Mutational analysis of a nanobody against a viral ParE-like toxin domain

The target is a viral protein containing a ParE-like toxin domain. Its binding site spans a helix (residues 22–30), a loop (39–45), and a short strand with the loop that follows it (52–56). The binder is a 122-residue nanobody, numbered sequentially rather than by an antibody scheme.

Target sequence: MKKQVQLINGNFMRLHYKPQKKIIEKATKVANDFVSGTVRPRKLSNGLFQVLDISRTERIVIDKEKQIHLMSHEKYNDFVNQR

Starting nanobody: QVQLQESGGGLVQAGGSLRLSCAVSGSISNILFVDWYRQAPGKQRELVASLSRYDVEDYADSVKGRFTITRDNAKNTVYLQMNSLKPEDTAVYYCHARRIVDWGTGETAHYWGQGTQVTVSS

Structure prediction before any mutation:
């Protein structure tokens, strides 16, 4: 199973689950748009994460080190609620 | 503010089809999702279909393969095409939108239409 997807400009998106093909294709495009500065993520109220809502259950999370992650809602809840 | 106006409800026989429309107006550039919910008498309101700002579709298991959510950006309208309708699809259908109101905190607001009745007779 592929654990990450190559993005533009030497960036990668880490996969935290096995997404359906339609989700990974869309998320890769949105992540590349983020890297290029053409989409704006929303911040979480804690200030530590930025989020791009791909669907109701799948999200791109950008952490405080600017690492890019694709998560399902279960992994997202676990990830953003950790200190 | 966002305003939502549903249309297209009515009476239809089981096995039939109906298309609901949700006209979206106001501050539409910050919308994250436009969704369809339904509420049958005596039941909780439930999500039926959702369309993200990136055009990713989500469906309740009970409607997968029968319902399709789409968008016409020129008309700022979201549609719910309902095929192979069953009596258990009888409900008031509500358009719902979730919008970012504060980009710095990520605060969102929810907006609801007035609803449109769908009745499926056997």
């Amino acid at each position: 199973m592929k654990k990450q997807v190559q993005l533009i400009n030497g960036n990668f998106m880490r996969l935290h689950y096995k997404p359906q093909k339609k989700i990974i294709e869309k998320a890769t495009k949105v992540a590349n748009d983020f890297v290029s500065g053409t989409v704006r993520p929303r911040k979480l109220s804690n200030g530590l994460f930025q989020v791009l809502d791909i669907s109701r259950t799948e999200r791109i999370v950008i952490d405080k080190e600017k690492q890019i992650h694709l998560m399902s809602h279960e992994k997202y809840n676990d990830f953003v609620n950790q200190r | 503010q966002v305003q939502l106006q549903e249309s297209g409800g009515g009476l239809v026989q089981a096995g039939g089809s109906l298309r609901l429309s949700c006209a979206v107006s106001g501050s539409i550039s910050n919308i994250l999702f436009v969704d369809w919910y339904r509420q049958a008498p005596g039941k909780q309101r439930e999500l039926v279909a959702s369309l993200s700002r990136y055009d990713v579709e989500d469906y309740a298991d009970s409607v997968k393969g029968r319902f399709t959510i789409t968008r016409d950006n020129a008309k700022n309208t979201v549609y719910l095409q309902m095929n192979s309708l069953k009596p258990e699809d009888t409900a008031v259908y509500y358009c719902h939108a979730r919008r970012i109101v504060d980009w710095g905190t990520g605060e969102t607001a929810h907006y609801w239409g007035q609803g449109t009745q769908v009745t499926v007779s056997s």

All structures and effects on binding come from computation, not experiment. Each mutant is built on, and compared with, the best design so far, called the template. Mutations always refer to the binder.

(1) G104D replaces a CDR3 glycine that grazes target Lys43. Checked in silico, it looks like an upgrade. Asp104 forms a salt bridge with Lys43, and pairing that positive charge probably explains the gain. The mutant becomes the template.

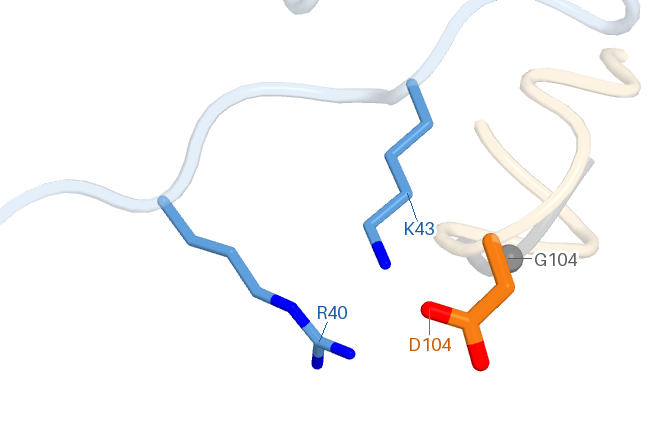
G104D near target Arg40 and Lys43, with the old side chain in gray, the new one in orange and target residues in blue. Each close-up shows one of several predicted models, with close polar atoms joined by dashes; the text goes by what most predictions agree on, which may be fewer bonds.

(2) D35T/I100T/T105S alters CDR1 Asp35, salt-bridged to target Arg56, and two CDR3 residues: Ile100, packed against target Arg42, and Thr105, whose backbone hydrogen-bonds to that of target Ser45. For this mutant, predicted binding deteriorates. All three contacts fade or vanish, as does the Asp104 salt bridge, although binder Glu57 gains a backbone hydrogen bond to target Lys22. The losses probably add up, but cannot be apportioned.

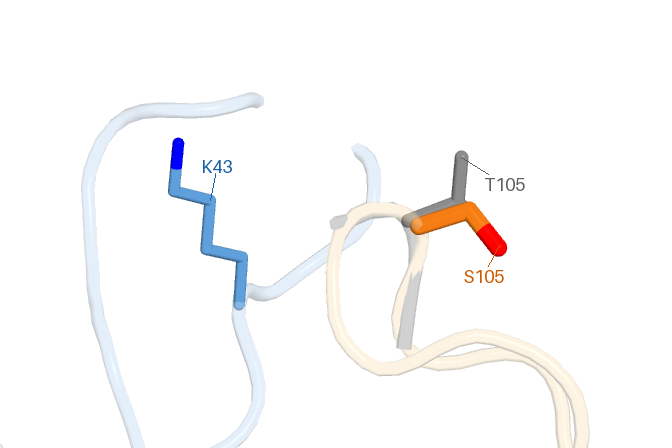
T105S with target Lys43.

(3) V56F enlarges a CDR2 valine resting against target Lys26, Ile54 and Ser55. It likely disfavors complex formation. Phe56 keeps these contacts and reaches target Ile23, but binder Tyr54 loses its packing and hydrogen bond with Lys26, which bonds to the backbone of binder Asp55 instead. The ring seems to disturb the fit of its own loop.

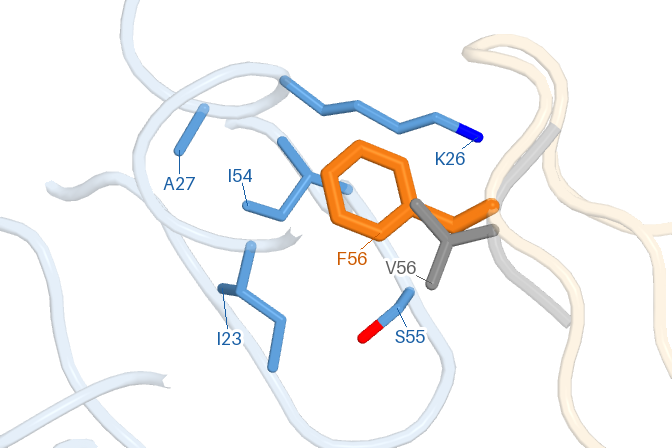
V56F among target Ile23, Lys26, Ala27, Ile54 and Ser55.

(4) D58E lengthens a CDR2 aspartate that hydrogen-bonds to the backbone of target Arg56. Its computed effect on binding is essentially nil. The glutamate keeps that bond and adds others to target Ser55 and Thr57, but lies near the like charge of target Glu58. Repulsion may offset the extra bonds, and the template stays.

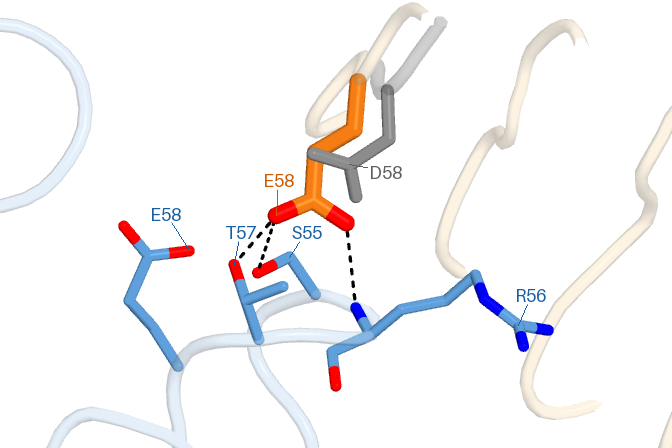
D58E beside target Ser55, Arg56, Thr57 and Glu58.

(5) T105I changes the CDR3 threonine that shares a backbone hydrogen bond with target Ser45. In this binder, it does not appreciably alter predicted binding and is not kept. Ile105 packs against Ser45, while the hydrogen bond and the Asp104 salt bridge are lost. The new packing may compensate, and neither polar contact appears indispensable.

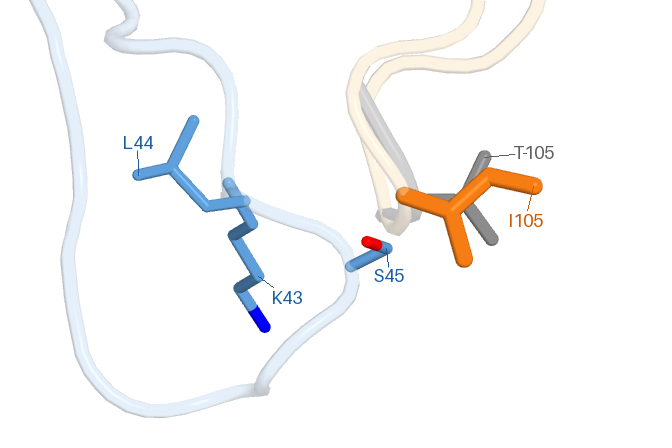
T105I near target Lys43, Leu44 and Ser45.

(6) F33V/D35Q/D58P changes CDR1 Phe33, which lies against target Asp53, Ser55 and Arg56, together with Asp35 and Asp58, both bonded to that arginine. Introduced into this binder, it is a large predicted setback. No reliable binding geometry emerges. Disturbing three partners of Arg56 at once may be too much, and proline could also strain the backbone.

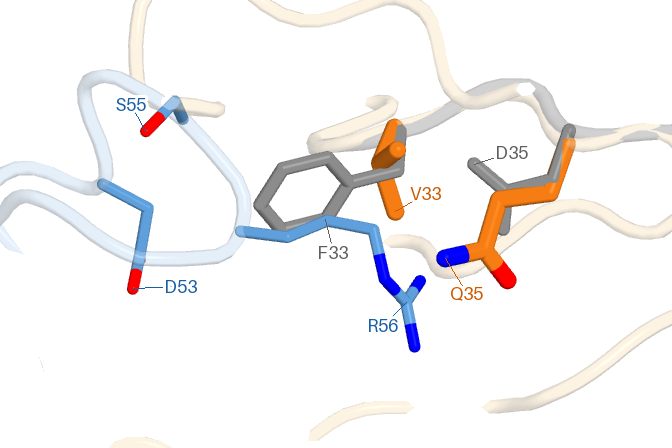
F33V and D35Q, laid onto the template's pose, with target Asp53, Ser55 and Arg56.

(7) S52N/Y54K/G106N replaces CDR2 Ser52 and Tyr54 and CDR3 Gly106. The serine and glycine hydrogen-bond to the backbones of target Ile54 and Lys43, respectively. The tyrosine packs against target Lys26, Val30, Val39, Asp53 and Ile54, and its backbone bonds to Lys26. In silico, this looks like a severe downgrade. The complex cannot be modelled with confidence. Lysine plausibly suits the tyrosine's partly hydrophobic, already positive surroundings poorly, but its effect is not isolated.

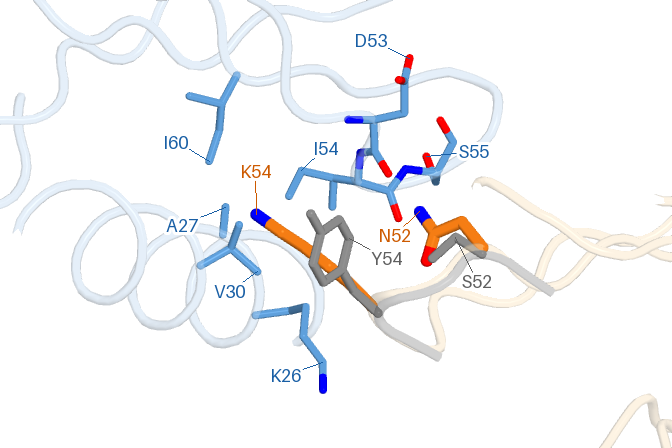
Y54K and S52N, laid onto the template's pose, near target Lys26, Val30, Asp53, Ile54 and Ser55.

(8) D104A removes the CDR3 carboxylate paired with target Lys43. Binding to the target probably weakens. Ala104 only brushes the lysine, and binder Trp103 and Thr105 lose their backbone hydrogen bonds to target Lys43 and Ser45. Aspartate outperforms both glycine and alanine, perhaps because it helps seat this stretch of CDR3 along the target loop.

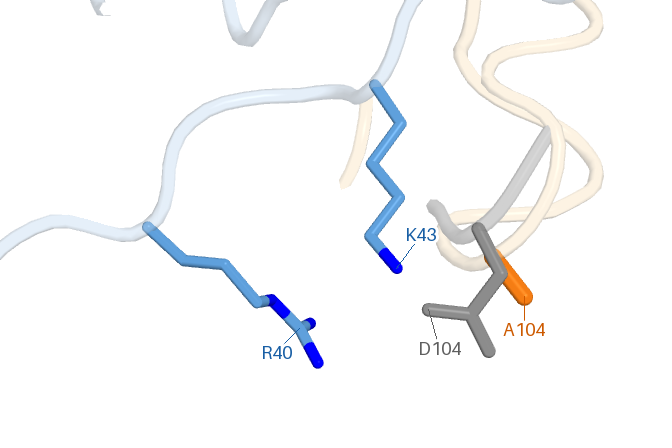
D104A near target Arg40 and Lys43.

(9) D35W puts a large aromatic group in place of the CDR1 aspartate salt-bridged to target Arg56. It is predicted to disfavor complex formation. Trp35 makes little contact with the arginine, and binder Ser50 and Asp58 lose their interactions with it, despite a few gains elsewhere. Beyond removing the charge, the bulky ring probably upsets the arrangement around Arg56.

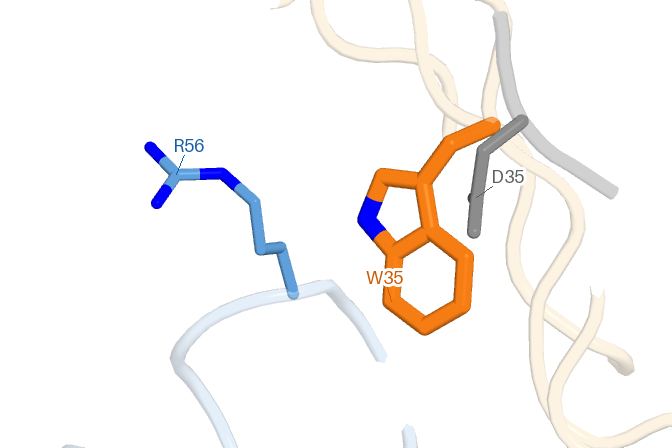
D35W with target Arg56.

(10) D35Q/E57D/R99A changes the same Asp35, along with CDR2 Glu57, in marginal contact with target Lys22, and CDR3 Arg99, which has no lasting target contact. Relative to the template, it improves predicted binding. Asp57 forms a salt bridge and a backbone hydrogen bond with Lys22, whereas Gln35 only skims Arg56 and Ala99 makes no steady contact. The new ion pair and the removal of a positive charge near a basic target could both help, though neither is isolated. The Asp35 salt bridge is evidently dispensable here. All three mutations enter the template.

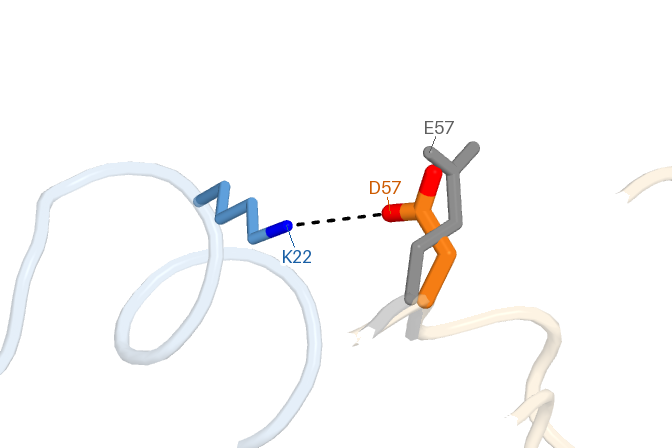
E57D with target Lys22.

(11) Y54M replaces the CDR2 tyrosine that contacts target Lys26, Val30, Asp53 and Ile54. In this binder, it sharply reduces predicted binding. No dependable pose is found. As a single mutation, it suggests that hydrophobicity alone is insufficient: flexible methionine probably cannot reproduce the broad, rigid ring lying between the target's helix and strand.

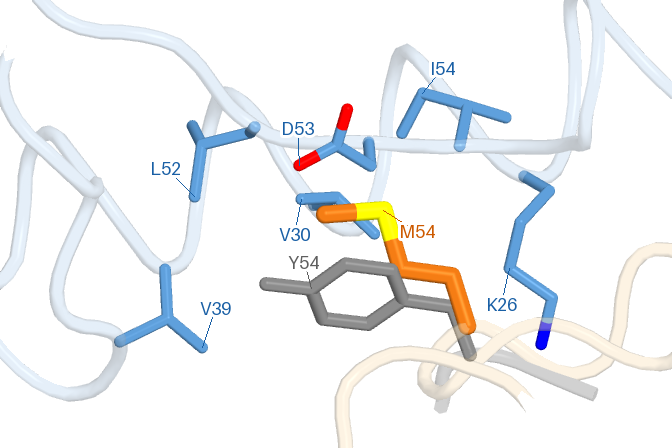
Y54M, laid onto the template's pose, among target Lys26, Val30, Val39, Leu52, Asp53 and Ile54.

(12) F33Y/I100S/G106L alters CDR1 Phe33, against target Asp53, Ser55 and Arg56; CDR3 Ile100, against target Arg42; and CDR3 Gly106, lightly touching target Arg42 and Lys43. The combination is a major setback for modelled binding. The binder's placement becomes uncertain. Lost packing at position 100 or crowding at 106 could contribute, but no single cause can be assigned.

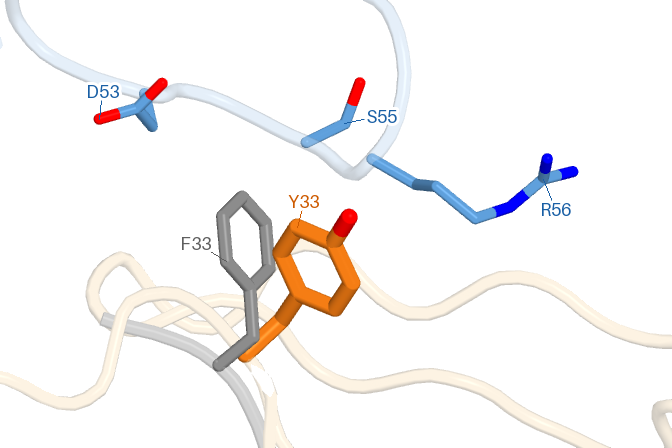
F33Y beside target Asp53, Ser55 and Arg56.

(13) D58E is tested on the current template, where Asp58 has only faint contact with target Ser55 and Arg56. Checked in silico, it looks like a wash. The glutamate packs against Arg56 and hydrogen-bonds to its backbone, but again approaches target Glu58. The same trade-off may apply, and aspartate is retained.

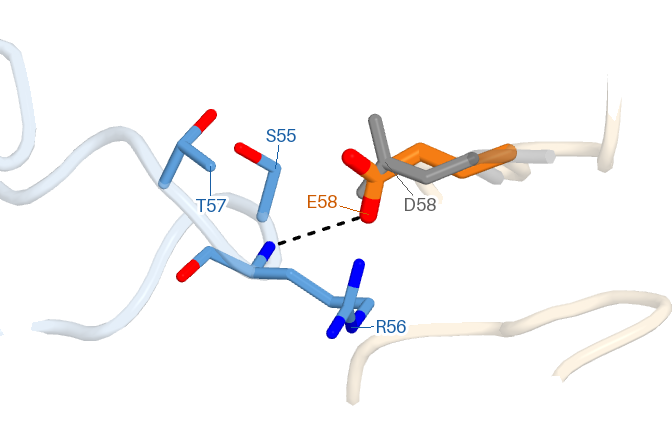
D58E near target Ser55, Arg56 and Thr57.

(14) Y54T/D57G/G106E replaces Tyr54, which spans the target's helix and strand; Asp57, paired with target Lys22; and Gly106, at the edge of target Arg42 and Lys43. For this mutant, predicted binding deteriorates greatly. No credible complex is obtained. Given the Y54M result, loss of the tyrosine may suffice, so little can be concluded about the other two mutations.

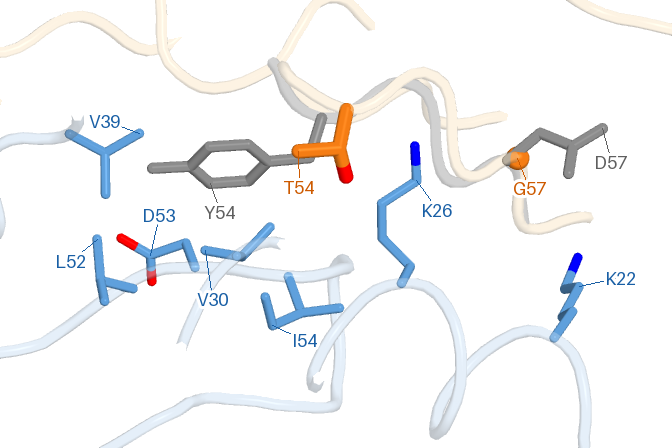
Y54T and D57G, laid onto the template's pose, near target Lys22, Lys26, Val30, Asp53 and Ile54.

(15) V56Q places a longer, polar side chain where the CDR2 valine meets target Lys26, Ile54 and Ser55. It likely disfavors complex formation. Gln56 keeps Ser55 but trades Lys26 and Ile54 for target Lys22 and Ile23. Together with V56F, this suggests that the position suits a compact hydrophobic residue.

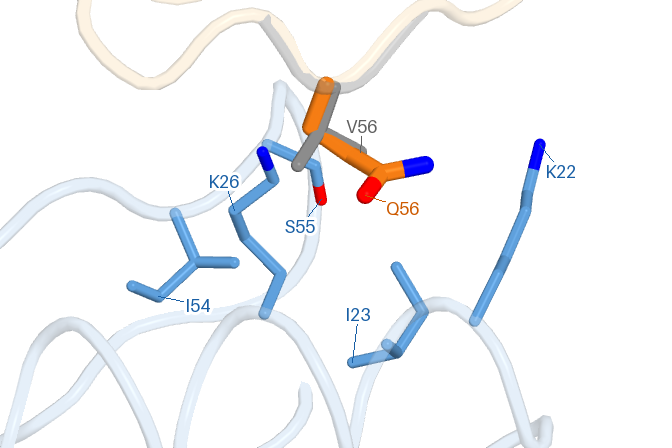
V56Q among target Lys22, Ile23, Lys26, Ile54 and Ser55.

(16) S50H enlarges a CDR2 serine that scarcely contacts target Arg56. Relative to the template, it strengthens computed binding. His50 packs against Arg56 and hydrogen-bonds to its backbone, and binder Tyr54 regains packing on target Val39. The imidazole's reach and hydrogen bonding apparently outweigh two costs: binder Phe33 loses its contacts, and binder Arg98 now sits near the like charge of target Arg42. The mutant becomes the template.

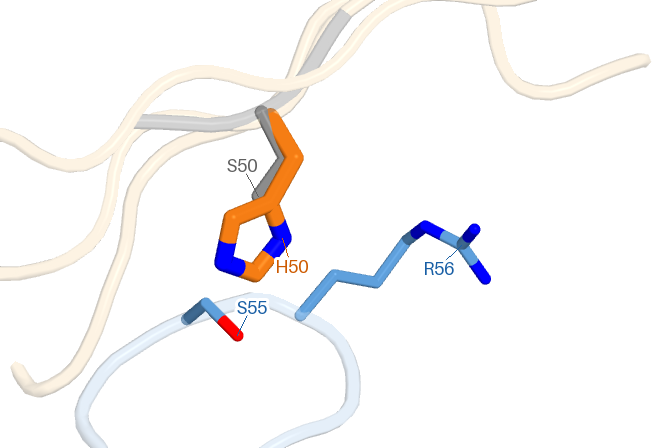
S50H with target Ser55 and Arg56.

(17) T105W replaces the CDR3 threonine, now in only light contact with target Leu44 and Ser45. In this binder, it reduces predicted binding. Trp105 does no more than graze Ser45, so its bulk buys no packing. Binder Tyr54 loses target Val39 while binder Asp58 gains packing on target Arg56, but these changes do not clearly explain the decline.

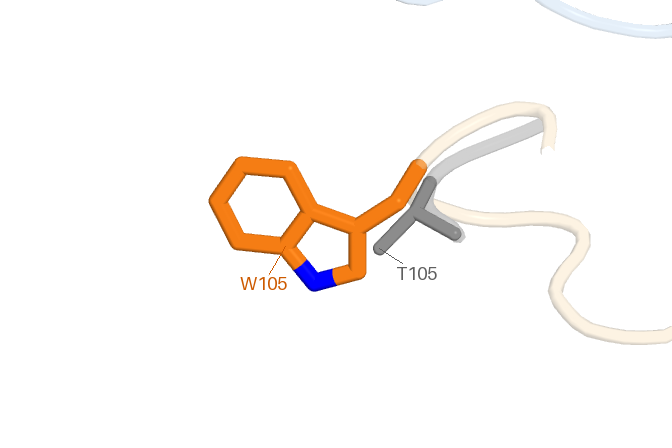
T105W, with no target residue close enough to be drawn.

(18) S52K replaces the CDR2 serine that hydrogen-bonds to the backbone of target Ile54. Introduced into this binder, it is a severe setback for predicted binding. The model no longer settles on a trustworthy pose. A long, charged side chain probably cannot fit where a small hydroxyl meets the target backbone.

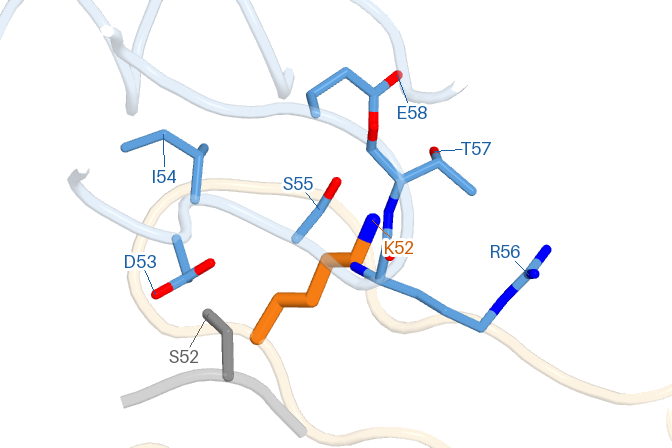
S52K, laid onto the template's pose, beside target Asp53 through Glu58.

The best design is mutant 16, which carries D35Q/S50H/E57D/R99A/G104D. Its interface is modelled with confidence, and it is predicted to bind far better than the starting nanobody.

Final nanobody: QVQLQESGGGLVQAGGSLRLSCAVSGSISNILFVQWYRQAPGKQRELVAHLSRYDVDDYADSVKGRFTITRDNAKNTVYLQMNSLKPEDTAVYYCHARAIVDWDTGETAHYWGQGTQVTVSS

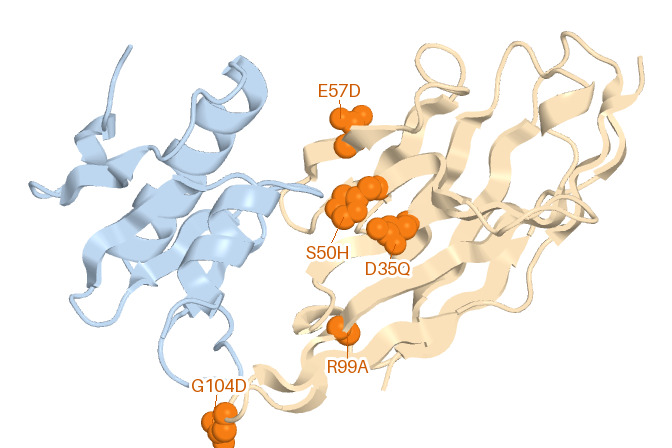
The final complex, with the target in pale blue, the binder in pale orange and side chains that differ from the start as orange spheres.

The predictions favor an interface carried mainly by CDR2. The binder needs a small hydrogen-bonding serine at 52 for the backbone of target Ile54, tyrosine at 54 across the target's helix and strand, and a compact hydrophobic valine at 56. Histidine at 50 is favored against target Arg56. Acidic residues suit the target's positive charges: in the final model, Asp57 pairs with Lys22 and Asp58 with Arg56, and glutamate at 58 offers no gain in earlier templates.

At the target's basic loop, binder Leu32 and Ile100 pack against Arg42, and Trp103 against Arg40. Aspartate is favored at 104, although its salt bridge with target Lys43 is not a steady feature of the final model.

The predictions argue against replacing Tyr54, and against lysine at 52, larger side chains at 56, and tryptophan at 35 or 105. Every mutant that changes Gly106 also fares poorly, but always alongside other mutations, so keeping it is only a precaution.